Q: The target is UPF0225 protein SCO1677: MPTPPCPCGRSESYEKCCGRFHGGTAAAPTAEALMRSRYCAFVQGDASYLLRTWHPRTRPARLDLDPGMRWTGLEILDTADGSAFHTTGTVTFRASYRGGSLHERSRFERVDGAWVYADGEFLD

The starting nanobody is: QWQLVESGGGLVQAGGSLRLSCTASGFTFRIESMGWYRQTAGNEREWVAFISRGLTPTYADSVKGRFTISRDNAKNTVYLQMNSLKPEDTAVYYCATLVRGQMLKFLYWGQGTPVTVSS

Backbone model:
């Protein structure tokens, strides 16, 4: 059976892409990789992954995801910093869902060597 | 770190009044609305009142006419004036903020303040 591509928009299968980060065999090496993996976690309803990759200062105590949300795609529009050699970075993206889309700029930081989502602004 | 500091709860006789307040600090995301839920033992939290950043209040039917919510945007503080209190208003009142995070909106909760209305 053909393996579908990762929901994040890369051509690799989920298991070889964002699934590596969700399974914990690797940490996301860049802010963009983290953003793609968090998008996939939203697609799968994986609140645990979202919370553990959320900066401790901004992380909500719990996260109730809408099981009726149908995400249909992710487009990375821009990045600033966020490479393996940076400690901060931003990712600007459009996330599409059945009935619309979100346009956001997310800020990421390293905490104990790992990229985490810190905060962001909404561009829509 | 994000904090919600609640005050104003306590014990009051039926027919009496209390004023709750809640101040938000340390939030790195936009707070769109602030308000309260309440919870009695063995039940889910019940919406009570919310007020938008534009100062538009909404109320549960059970409290309309008795409770008044107001908000001071400069202080990030929300107030709930509770008049004509009844024993069924007895609950833990949780300050809540409606916050936008990445790809979602969610409620962020305070620790709760107990209110007891004796008959």
């Amino acid at each position: 059976m053909p393996t579908p591509p990762c929901p994040c928009g890369r051509s690799e299968s989920y298991e070889k892409c964002c699934g590596r980060f969700h399974g914990g065999t690797a940490a996301a090496p860049t802010a963009e990789a983290l953003m793609r993996s968090r998008y996939c976690a939203f697609v799968q309803g994986d609140a645990s992954y979202l919370l553990r990759t959320w900066h401790p200062r901004t992380r909500p105590a719990r996260l109730d995801l809408d099981p009726g949300m149908r995400w249909t795609g992710l487009e990375i529009l821009d990045t600033a910093d966020g490479s393996a050699f940076h400690t901060t970075g931003t990712v600007t993206f459009r996330a599409s869902y059945r009935g619309g889309s979100l346009h956001e700029r997310s800020r990421f930081e390293r905490v104990d060597g790992a990229w985490v989502y810190a905060d962001g602004e909404f561009l829509d | 770190q994000w904090q919600l500091v609640e005050s104003g709860g306590g014990l009051v006789q039926a027919g009496g009044s209390l004023r709750l307040s809640c101040t938000a600090s340390g939030f790195t995301f936009r707070i769109e609305s602030m308000g309260w839920y309440r919870q009695t033992a063995g039940n889910e939290r019940e919406w009570v009142a919310f007020i938008s950043r534009g100062l538009t209040p909404t109320y549960a039917d059970s409290v309309k006419g008795r409770f008044t919510i107001s908000r001071d945007n400069a202080k990030n503080t929300v107030y709930l004036q509770m008049n004509s209190l009844k024993p069924e208003d007895t609950a833990v009142y949780y300050c809540a903020t409606l916050v936008r995070g990445q790809m979602l909106k969610f409620l962020y909760w305070g620790q709760g303040t107990p209110v007891t209305v004796s008959s």

A: All structures and binding effects here are computed predictions, not laboratory measurements.

Q: Numbering each chain sequentially, does G101A in the binder's CDR3 tighten or loosen binding?

A: It tightens it, by the look of the prediction. Gly101 only grazes the target's Tyr117 and Phe122, whereas alanine's methyl rests against target Trp54. The binder's Arg100 also gains salt bridges to target Glu104 and Asp124, though framework Trp2 leaves target Thr58. Alanine may steady the loop. This design becomes the baseline.

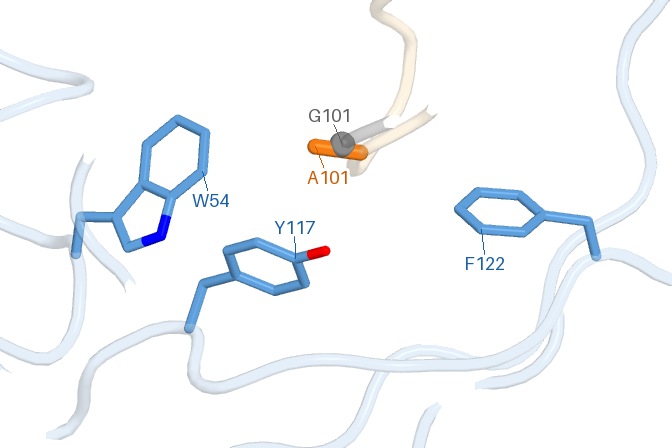
G101A, with the old residue gray, the new one orange, and target Trp54, Tyr117 and Phe122 blue. Only one of the repeated predictions is pictured each time, with dashes for its possible hydrogen bonds; the text follows the consensus of the predictions, so the two can differ.

Q: Would R30L+R100P leave binding unaffected?

A: No, predicted binding drops sharply, with no reliable placement on the target. Arg30 in CDR1 has no steady contact to lose, but proline cannot keep Arg100's salt bridges. That is the likelier cause, though neither swap is isolated.

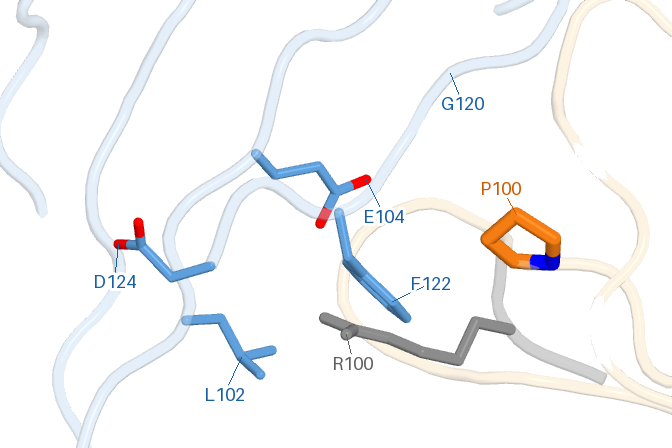
R100P beside target Glu104, Phe122 and Asp124.

Q: Does R100D+A101E improve binding, or is it a liability?

A: It's a severe predicted liability, leaving no trustworthy complex. Aspartate puts negative charge where arginine pairs with two target acids, and glutamate adds more beside target Trp54. Repulsion is a plausible explanation.

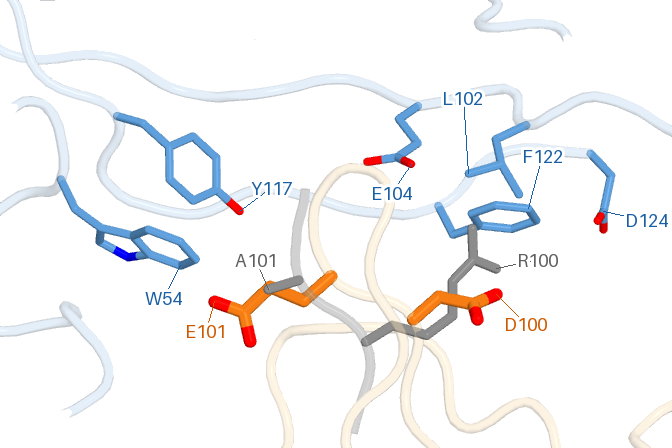
R100D+A101E near target Trp54, Glu104 and Asp124.

Q: What's the verdict on R100L+Q102L?

A: Unfavorable: much weaker predicted binding, with no settled position. The binder's Gln102 lies against target Met35 and Tyr117, hydrogen-bonds to target Arg38 and Ser106, and has a backbone hydrogen bond with Tyr117. Leucines can replace neither its side-chain bonds nor Arg100's charge.

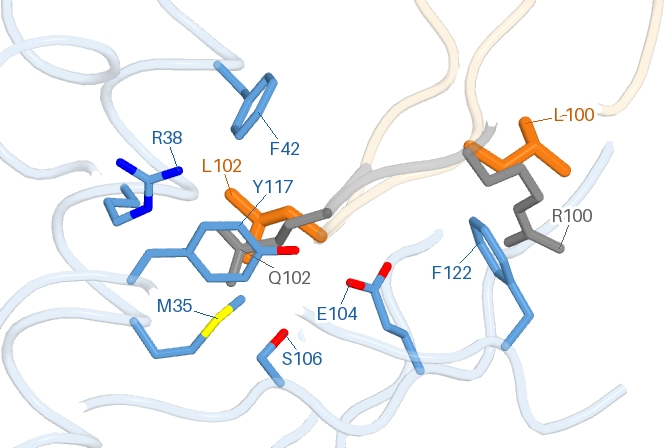
R100L+Q102L among target Arg38, Glu104, Ser106 and Tyr117.

Q: Would R100I+M103T make a stronger or weaker binder?

A: Far weaker, according to the model, which cannot place it confidently. The binder's Met103 fills a hydrophobic target pocket of Tyr39, Phe42, Trp71, Phe93, Ala95 and Leu102. Threonine is probably too short and polar for it, but Arg100's charge disappears too, so the blame can't be divided.

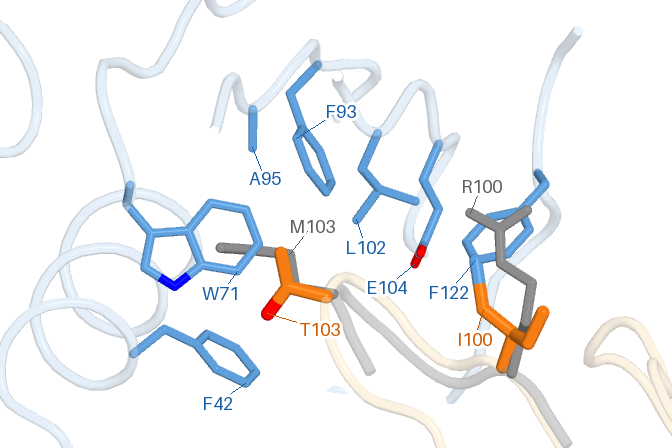
R100I+M103T with target Phe42, Trp71, Phe93 and Glu104.

Q: Would you expect F29L+F106L to loosen the hold?

A: No, the predicted hold tightens. In CDR1, Leu29 keeps phenylalanine's contacts with target Thr58 and Asp119 but gives up Trp54 and Tyr117. In CDR3, Leu106 meets target Pro60, where the baseline's Phe106 has no steady partner. The binder's Thr28 gains packing and a hydrogen bond to the backbone at target Arg57, and Gln102 reaches target Phe93. Smaller side chains may let the loops settle better. Both swaps join the baseline.

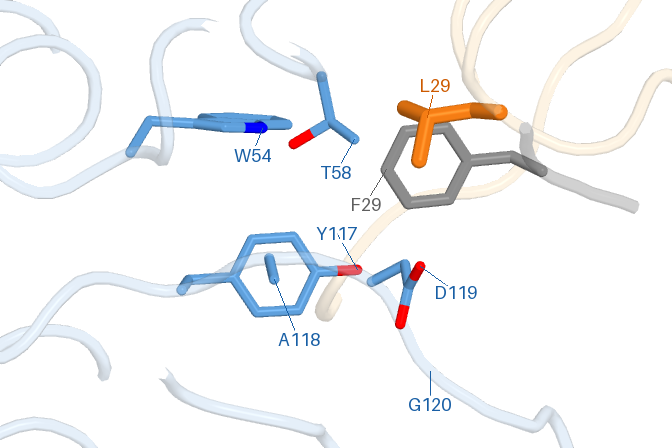
F29L beside target Trp54, Thr58, Tyr117 and Asp119.

Q: With R100N+Q102V, is binding tightened or loosened?

A: Greatly loosened in the prediction, with no dependable pose. Neutral asparagine cannot form Arg100's salt bridges, and valine lacks the amide that links Gln102 to target Arg38 and Ser106. Both losses may matter.

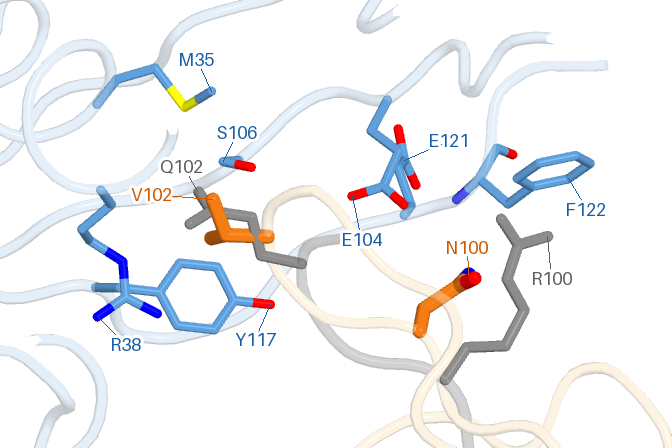
R100N+Q102V near target Arg38, Glu104 and Ser106.

Q: Is it true that T28Q+L104I leaves binding unaffected?

A: No, predicted binding rises. Gln28 stays against target Arg57 but loses threonine's hydrogen bond there and its contact with target Thr58. Ile104 keeps target Leu63 while giving up Phe42 and Trp54, and the binder's Leu106 picks up Trp54. These contacts don't readily explain the gain. Both swaps are carried forward.

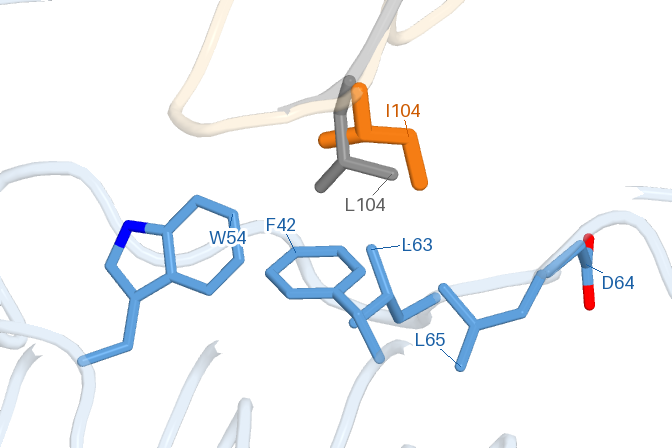
L104I beside target Phe42, Trp54 and Leu63.

Q: Is Q102L alone an improvement or a liability?

A: A major predicted liability: the binder no longer finds a convincing position. Leucine is about glutamine's size but cannot hydrogen-bond to target Arg38 and Ser106. This single swap suggests that the site needs a polar tip despite its hydrophobic lining.

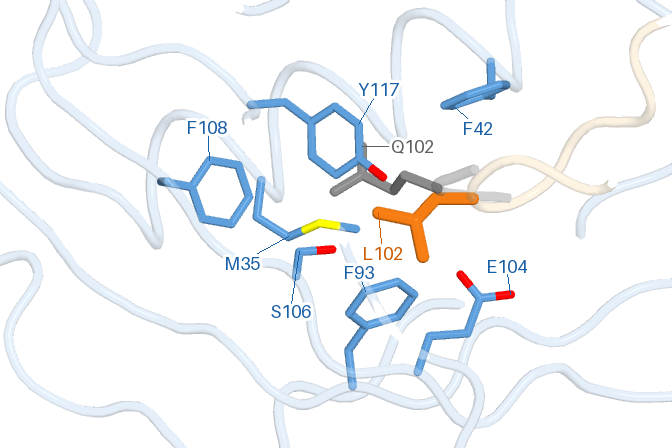
Q102L among target Met35, Phe93, Ser106 and Tyr117.

Q: What's the verdict on M103F?

A: Unfavorable: weaker computed binding. Phenylalanine keeps methionine's pocket contacts and its backbone hydrogen bond with target Glu104, and even adds target Met35. However, neighboring Gln102 loses target Phe93. The rigid ring may crowd a pocket that suits flexible methionine.

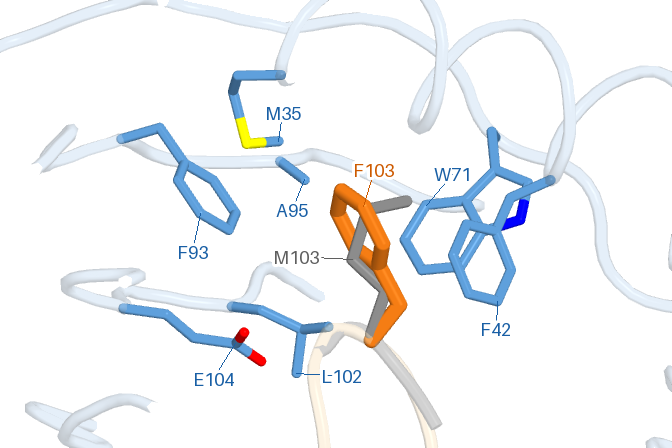
M103F among target Met35, Phe42, Trp71 and Phe93.

Q: Is the binder stronger or weaker with R100Y?

A: Weaker, as modelled. Tyrosine still lies against target Phe122, but the salt bridges to Glu104 and Asp124 are gone. Elsewhere, Gln28 gains target Thr58, while Gln102 loses target Phe93 and Leu106 loses target Trp54. Packing alone apparently cannot replace the charge.

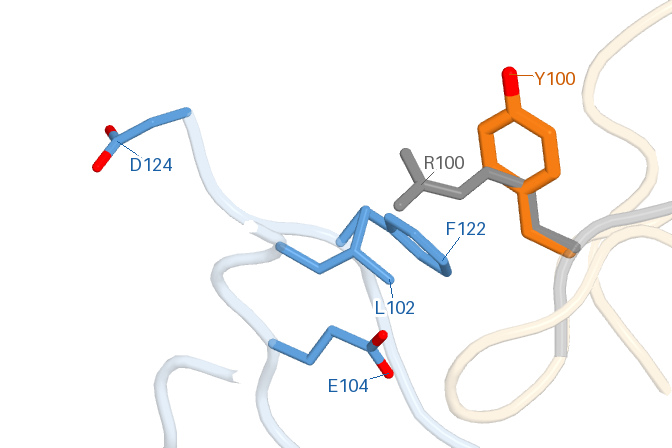
R100Y beside target Glu104, Phe122 and Asp124.

Q: Would L29S+A101H loosen the hold?

A: Yes, it's predicted to loosen. Ser29 abandons leucine's contacts with target Thr58 and Asp119. His101 keeps target Trp54 and adds packing and a hydrogen bond with Tyr117, while Arg30 engages target Asp119 and Gly120. But Gln102 loses its backbone bond with Tyr117, Met103 loses target Leu102, and Gln28 loses target Arg57. The new contacts seem to displace more useful ones.

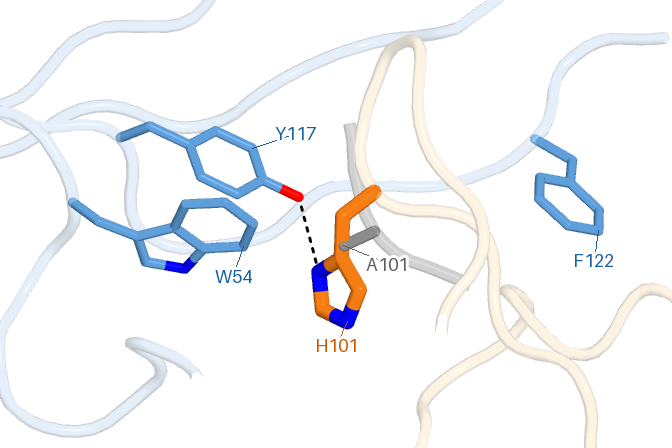
A101H with target Trp54, Tyr117 and Phe122.

Q: Does A101G+Q102M tighten or loosen binding?

A: It loosens it drastically in the model, leaving the placement uncertain. Glycine removes the methyl that meets target Trp54, and methionine offers glutamine's reach without its amide. That fits a need for hydrogen bonding at binder position 102, though either swap could contribute.

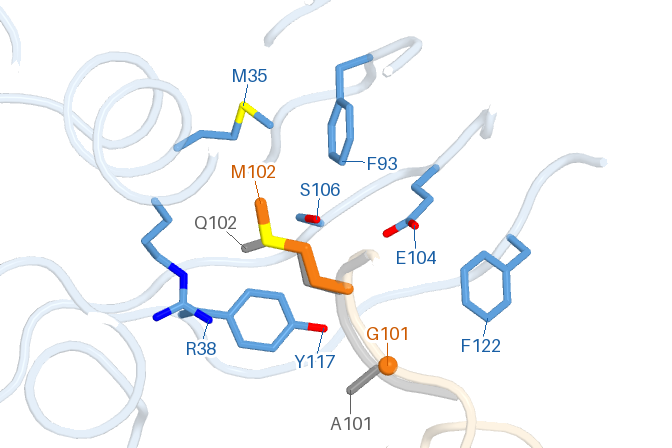
A101G+Q102M near target Arg38, Ser106 and Tyr117.

Q: Would binding be unaffected by A101F+Q102F?

A: No, it's expected to fall steeply, and no credible pose emerges. One ring replaces the small alanine beside target Trp54, and the other removes Gln102's side-chain hydrogen bonds. Crowding probably compounds the lost polarity.

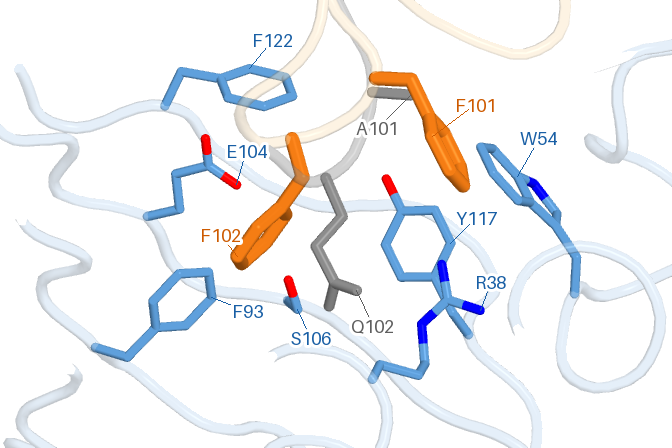
A101F+Q102F laid onto the earlier design's pose, with target Arg38, Trp54, Ser106 and Tyr117.

Q: Does L29I+L106H help, or is it a liability?

A: It's a large predicted liability. Ile29 touches target Pro60 instead of Thr58 and Asp119, and His106 loses leucine's contacts with target Trp54 and Pro60. Arg100's bridge to target Glu104 also breaks, Gln28 leaves target Arg57, and Gln102 leaves target Phe93. The binder appears to shift, perhaps because polar histidine suits that hydrophobic patch poorly.

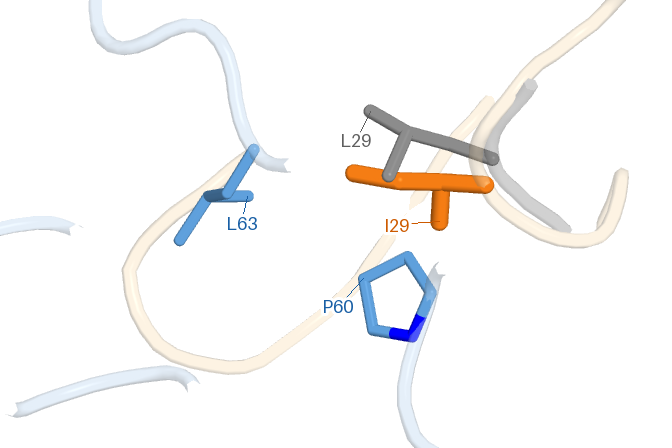
L29I near target Pro60 and Leu63, with the old binder laid onto the new pose.

Q: What's the verdict on L29I+R30K?

A: Unfavorable: predicted binding weakens. Neither new residue holds a steady contact, whereas Leu29 rests on target Thr58 and Asp119 and Arg30 brushes target Phe122. Gln28 and Gln102 again lose target Arg57 and Phe93, respectively. Isoleucine's branching may fit poorly here, but it isn't tested alone.

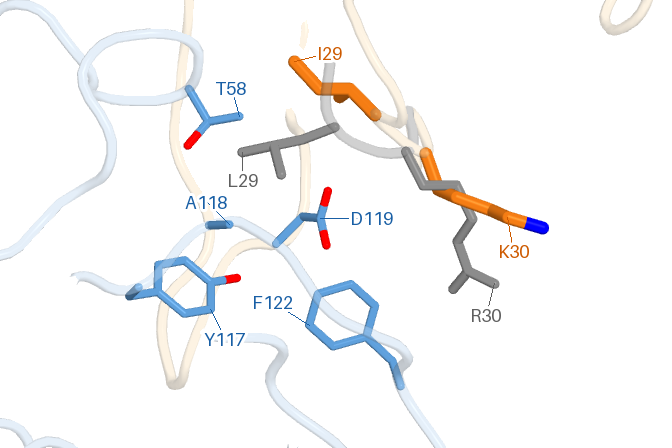
L29I+R30K with target Thr58, Asp119 and Phe122.

Q: Would you call the R30W+A101W design stronger or weaker?

A: Much weaker, as predicted. Trp30 packs against target Phe122, which arginine only skims, and Trp101 extends beyond alanine's partner, target Trp54, to Pro60 and Leu63. Meanwhile, Gln28 and Leu29 lose their hold on target Arg57, Thr58 and Asp119. The added bulk may pry that part of CDR1 away.

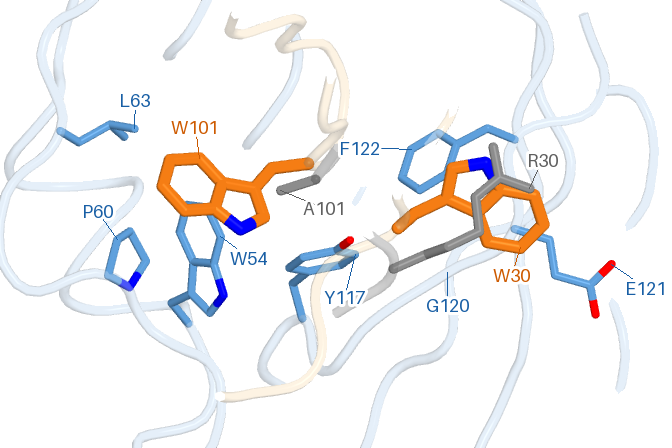
R30W+A101W with target Trp54, Pro60, Leu63 and Phe122.

Q: Which design comes out best overall?

A: The one carrying T28Q+F29L+G101A+L104I+F106L, which has a confidently modelled interface and is predicted to bind far better than the start.

Its sequence is: QWQLVESGGGLVQAGGSLRLSCTASGFQLRIESMGWYRQTAGNEREWVAFISRGLTPTYADSVKGRFTISRDNAKNTVYLQMNSLKPEDTAVYYCATLVRAQMIKLLYWGQGTPVTVSS

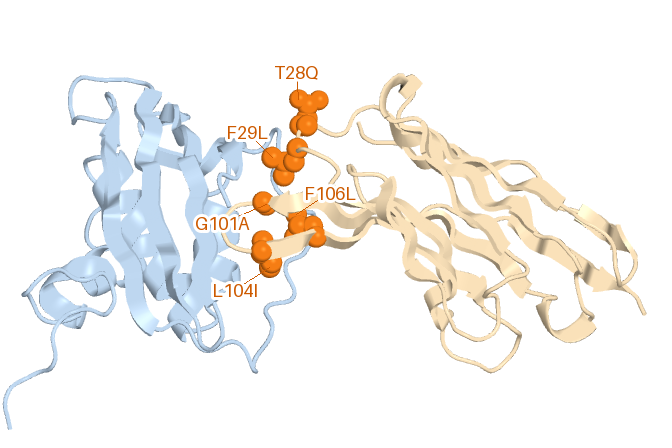
The final complex, with the target pale blue, the binder pale orange, and side chains that differ from the start as orange spheres.

Q: What does this target want from a binder?

A: The predictions favor an interface carried by CDR3. Arg100 supplies positive charge for target Glu104 and Asp124, Ala101 a small methyl for target Trp54, Gln102 an amide for target Arg38 and Ser106, and Met103 a flexible hydrophobic chain for the aromatic pocket.

Around that core, they favor medium-sized aliphatic residues: Ile104 on target Leu63, Leu106 on target Trp54 and Pro60, and Leu29 on target Thr58 and Asp119. Polar Gln28 lies against target Arg57. These residues arrive in paired swaps, so their individual worth is less certain.

The predictions argue against making binder position 102 hydrophobic, removing the charge at 100, or putting phenylalanine at 103. Designs with bulky residues at 101 also fare poorly, even when they add contacts.